A glutamate on one of the target's strands sat at this binding site, close to an arginine and to a surface of helices and loops. The target was a thiamine pyrophosphate-dependent acetolactate synthase large subunit-like protein from Actinomycetota, possibly a single domain of it, and the binder was a nanobody. However plausible they look, all structures and binding effects here were computed, not measured.

Target: MRRAVLAQTIAELAPEHVVLTSLGTAGRAWRDHGGPNPTFYGSDPMGAAPGLALGAALARPDLEFLLLEGDGDLVMNLGSLLAVADATPANLRVIVFDNGRYETGGGQPLAAAGRADLAAIAAGAGWPAVRRLDRAASREEIRAAVGELLATPSGPALLVAEVDQEASPYGGPGEHSGAEARVIFQQELARWEATRTGMR

Starting nanobody: QVQLQESGGGLVQAGGSLRLSCAASGSTDIIYATGWYRQAPGKEREFVAGINYLDITDYADSVKGRFTISRDNDTVYLQMNSLKPEDTAVYYCAAKRSLRMNREARYKYWGQGTQVTVSS

Residues are numbered sequentially along each chain, not by an antibody scheme. Each round mutated the best design so far and was compared with it.

## Round 1: R100H/M101W

In the binder's CDR3, R100 formed a salt bridge with target E64 and hydrogen-bonded to the backbone of A90, L150 and P153, while M101 held target A151. With R100H/M101W, predicted affinity was far lower. No reliable pose emerged. Histidine is shorter than arginine and mostly neutral, and tryptophan is bulky, so either could have been responsible.

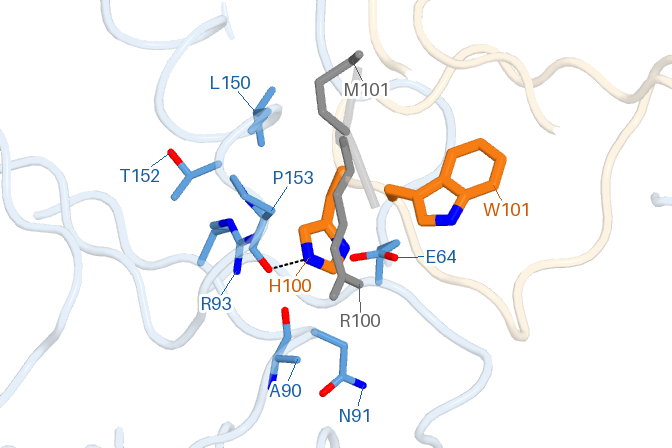
R100H/M101W near target E64, A90 and P153, with old side chains gray, new ones orange and target residues blue. The close-ups each come from a single predicted structure, whose polar contacts are dashed; the text follows the consensus of the predictions, so the two can differ.

## Round 2: R97I

R97I replaced a CDR3 arginine that lay against target P15 and formed a salt bridge with E16. The variant was far inferior by the score and could not be placed with confidence. Isoleucine presumably offered the glutamate nothing in place of the lost charge.

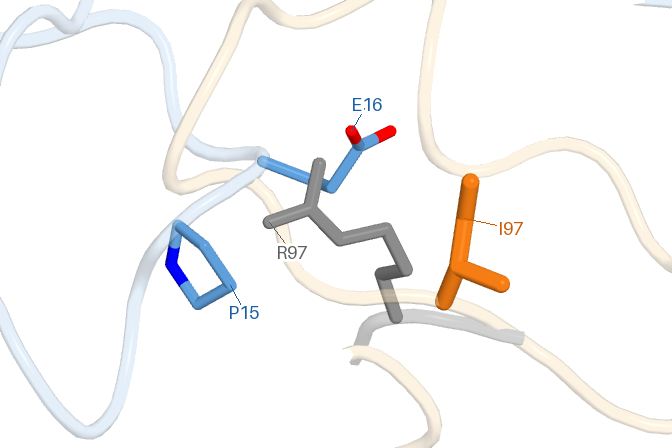
R97I, laid onto the earlier pose, beside target P15 and E16.

## Round 3: I56L

In CDR2, I56 rested on target E148, on a helix. I56L gave a much lower predicted affinity and an uncertain pose. Leucine differs only in its branching, so shape may have mattered, though the contacts did not explain so large a loss.

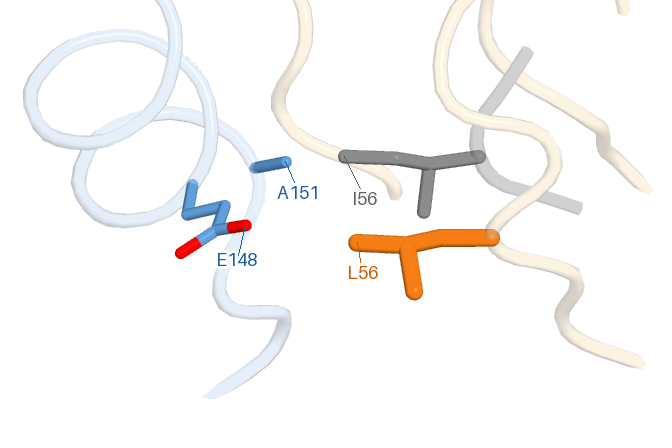
I56L beside target E148 and A151.

## Round 4: N52I/R97V

N52I/R97V changed a CDR2 asparagine that grazed target A151, along with the arginine paired with target E16. By the score, the pair was far inferior, and no dependable pose was found. Losing the arginine could have sufficed, as in round 2, so N52I could not be judged separately.

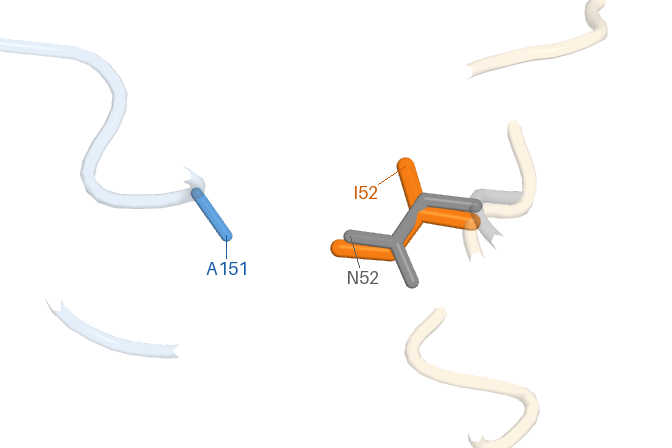
N52I, laid onto the earlier pose, beside target A151.

## Round 5: Y53D/M101I

Y53 in CDR2 touched target L13 and hydrogen-bonded to R143, while M101 lay on target A151. Predicted affinity fell steeply with Y53D/M101I, leaving the pose unresolved. Aspartate lacks tyrosine's reach and ring, and isoleucine may have constrained the backbone at 101, but neither was tested alone.

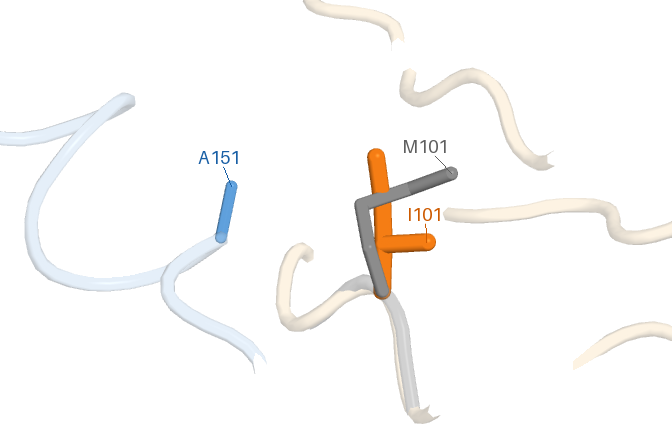
M101I beside target A151.

## Round 6: L99Y

L99Y altered a CDR3 leucine nestled among target L13, L150 and A151. This design was much inferior by the score, with no trustworthy pose. The hydrophobic patch probably had too little room for a ring tipped with a hydroxyl.

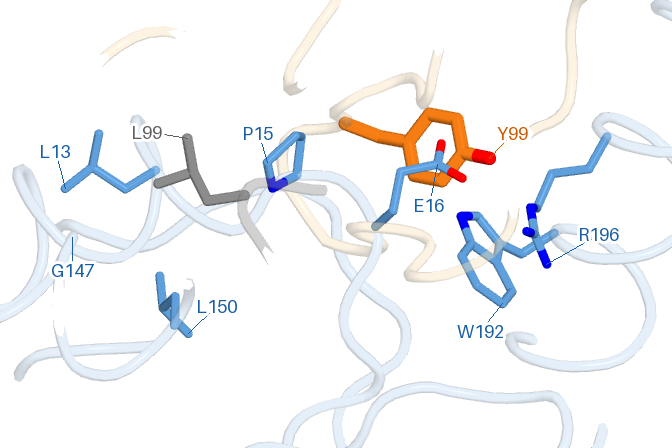
L99Y, laid onto the earlier pose, among target L13, G147 and L150.

## Round 7: R103N

R103 in CDR3 had no lasting contact with the target. R103N gave a far higher predicted affinity and became the best design so far.

N103 hydrogen-bonded to target E64. Binder N102 gained a hydrogen bond to the backbone of target P153, I56 reached target A151, and R100 reached target T152. Meanwhile, Y53 lost its contacts with target L13 and R143, and R97 lost its salt bridge. The short amide may have let the loop settle closer around E64.

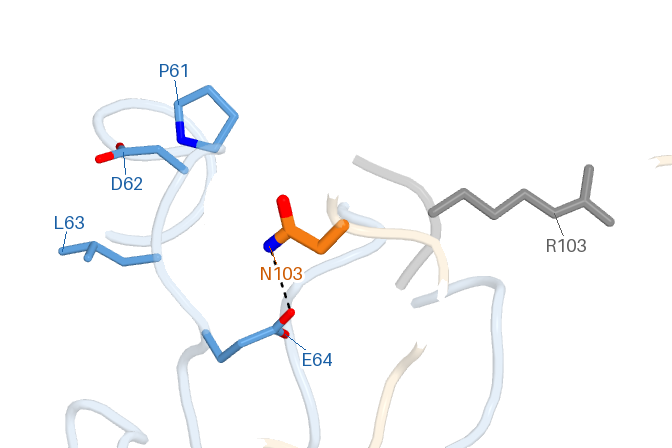
R103N near target D62, L63 and E64, with the old binder laid onto the new pose.

## Round 8: D58N

By now, D58 in CDR2 lay against target P153. D58N lowered predicted affinity sharply, and the pose became uncertain. The mutation removed a charge while keeping nearly the same shape, a loss that the proline contact did not explain.

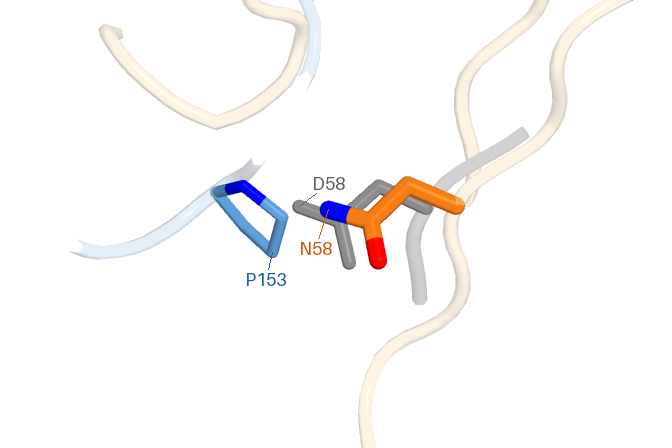
D58N beside target P153.

## Round 9: S98T/R106S

In CDR3, S98 only brushed target H17. R106 formed a salt bridge with target E16 and touched L63, but sat near the target's positive R196. S98T/R106S was superior by the score, and both mutations were kept.

T98 packed against target E16, H17 and E64, while S106 merely skimmed D62 and E64. Binder R97 regained its salt bridge with E16, and R100 again contacted target A90. Added packing, relief of repulsion or both could have produced the gain.

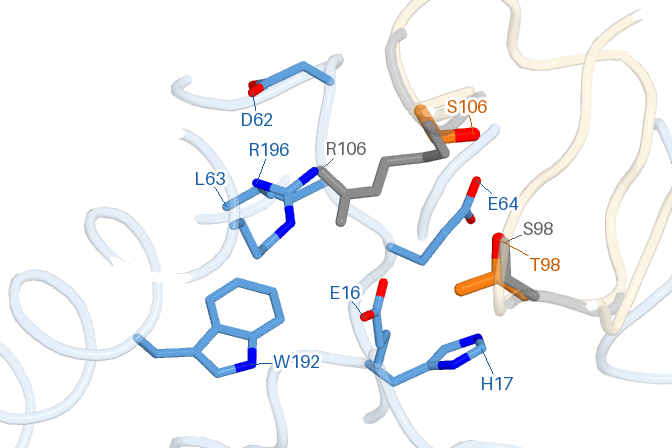
S98T/R106S among target E16, H17, L63, E64 and R196.

## Round 10: I56V/R100H

I56V/R100H shortened the isoleucine on target E148 and A151 and replaced the arginine paired with target E64. Predicted affinity was much lower, and no convincing pose remained. The recurrence of R100H from round 1 cast suspicion on it, although valine may also have cost some packing.

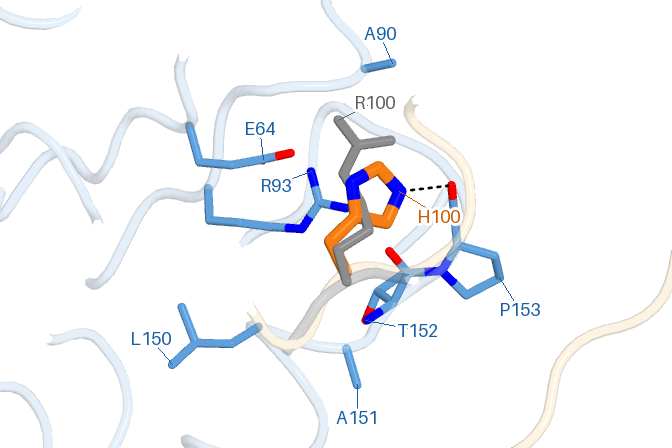
R100H near target E64, A90 and P153.

## Round 11: I30K

I30K changed a CDR1 residue with no persistent target contact. The variant was about level by the score and was not kept. Lysine made no stable contact either, which suggested that the position lay outside the interface.

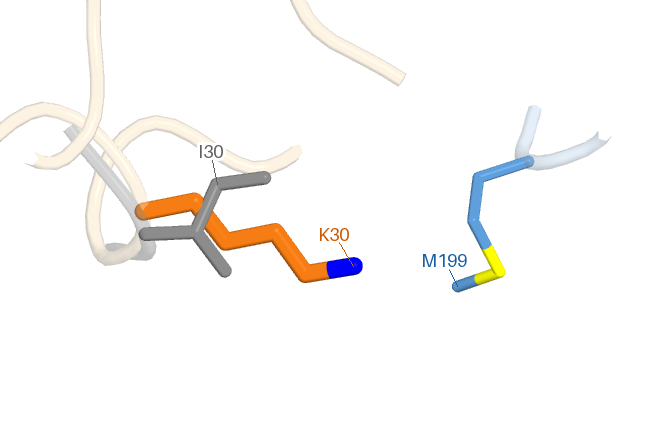
I30K with target M199.

## Round 12: I56L/R97N

I56 still covered target E148 and A151, and R97 engaged target P15 and E16. With I56L/R97N, the design was far inferior by the score.

L56 kept E148 but lost A151. N97 touched and hydrogen-bonded to E16, but lacked the salt bridge and the P15 contact. A neutral hydrogen bond may have been a poor substitute, though I56L alone had already done badly in round 3.

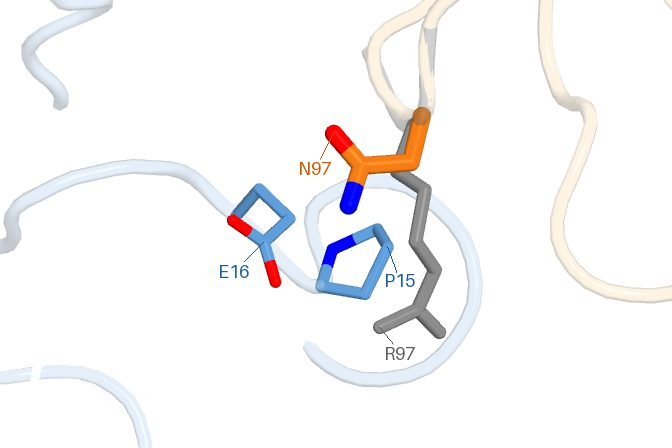
R97N beside target P15 and E16.

## Round 13: R100Q

R100Q replaced only the arginine that paired with target E64 and lay against A90, T152 and P153. A far lower predicted affinity followed, without a credible pose. Glutamine can donate hydrogen bonds, so the loss pointed to a need for arginine's charge or reach, even with the target's R93 nearby.

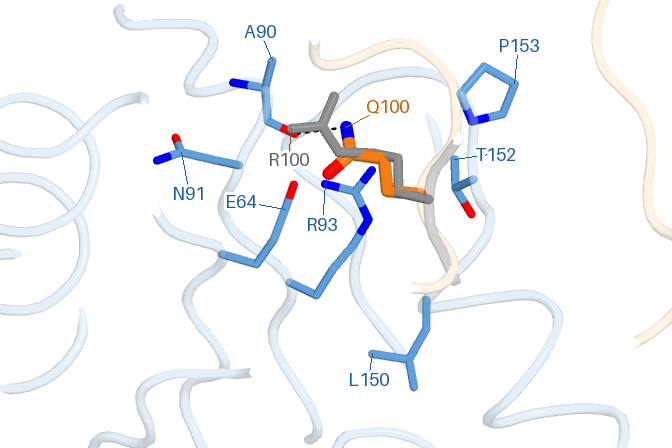
R100Q near target E64, A90 and R93.

## Round 14: D58E/L99D

D58E/L99D lengthened the aspartate on target P153 and put a charge in place of the leucine on target L150 and A151. The result was much inferior by the score, and its pose was unreliable. Burying a carboxylate in a hydrophobic patch was the likelier cost, but D58E may have contributed.

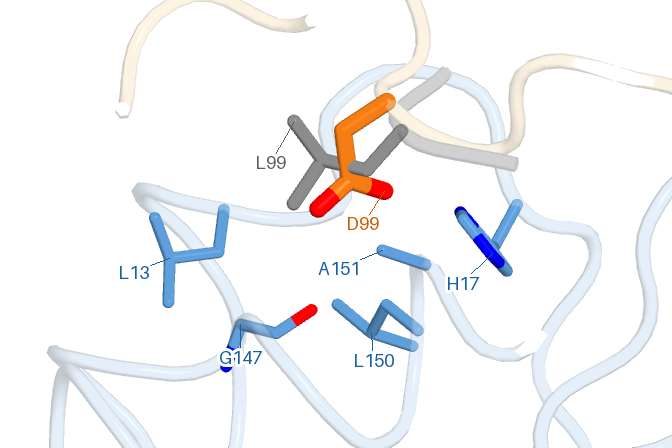
L99D, laid onto the earlier pose, near target L13, L150 and A151.

## Round 15: K96S

K96 in CDR3 formed a salt bridge with target E64, as R100 did. Predicted affinity was higher with K96S, which was carried forward.

S96 made no lasting target contact, and T98 lost its packing on target E16, H17 and E64. R100, however, regained a backbone-to-backbone hydrogen bond with target L150. Perhaps the lysine had crowded the glutamate, and removing it let R100 sit better.

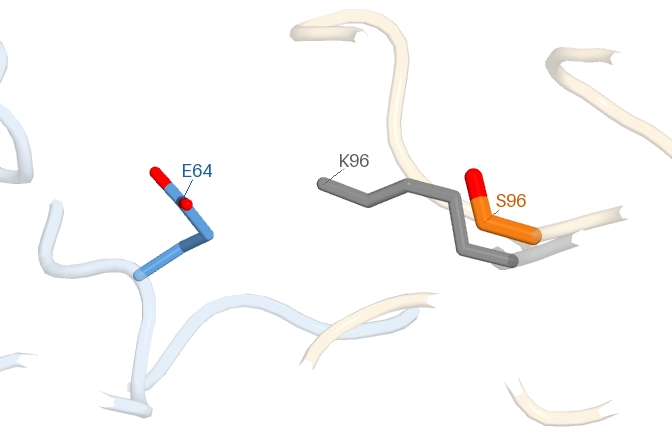
K96S near target E64.

## Round 16: R100S

R100 now touched target E64 and A90, retaining its salt bridge and its backbone bond to L150. R100S was far inferior by the score and yielded no secure pose. Serine could in principle keep the backbone bond, so the long, charged side chain again appeared to be what mattered.

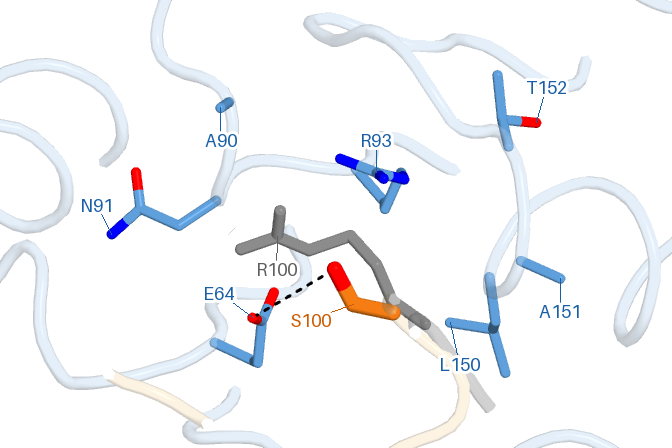
R100S near target E64, A90 and L150.

## What the predictions favored

The best design overall came from round 15 and carried K96S/S98T/R103N/R106S. Its predicted affinity was far higher than that of the starting nanobody, and its modelled interface was confident.

Final nanobody: QVQLQESGGGLVQAGGSLRLSCAASGSTDIIYATGWYRQAPGKEREFVAGINYLDITDYADSVKGRFTISRDNDTVYLQMNSLKPEDTAVYYCAASRTLRMNNEASYKYWGQGTQVTVSS

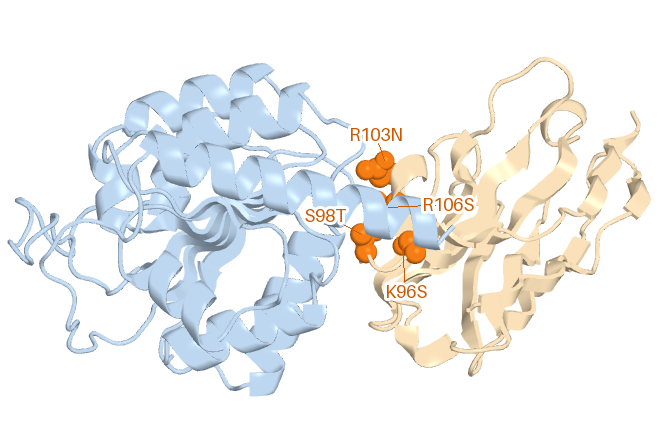
The final complex, with the target pale blue, the binder pale orange and the side chains that differ from the start as orange spheres.

The predictions favored a long, positive side chain at binder position 100 and a short amide at 103, both meeting target E64. They also favored arginine at 97 against target P15 and E16, and leucine at 99 on the patch formed by target L13, G147, L150 and A151. In CDR2, isoleucine at 56 suited target E148 and A151, and aspartate at 58 was preferred beside P153. Binder Y32, L54 and N102 contacted the target but were never varied, and Y53, hydrogen-bonded to target R143, was never varied alone.

Positive charge was not favored everywhere. The preferred design had small, neutral residues at 96, 103 and 106, although the change at 106 was tested only alongside S98T. The predictions argued against replacing R97 or R100, putting a bulky ring or probably a charge at 99, and assuming that conservative changes at 56 or 58 would be harmless.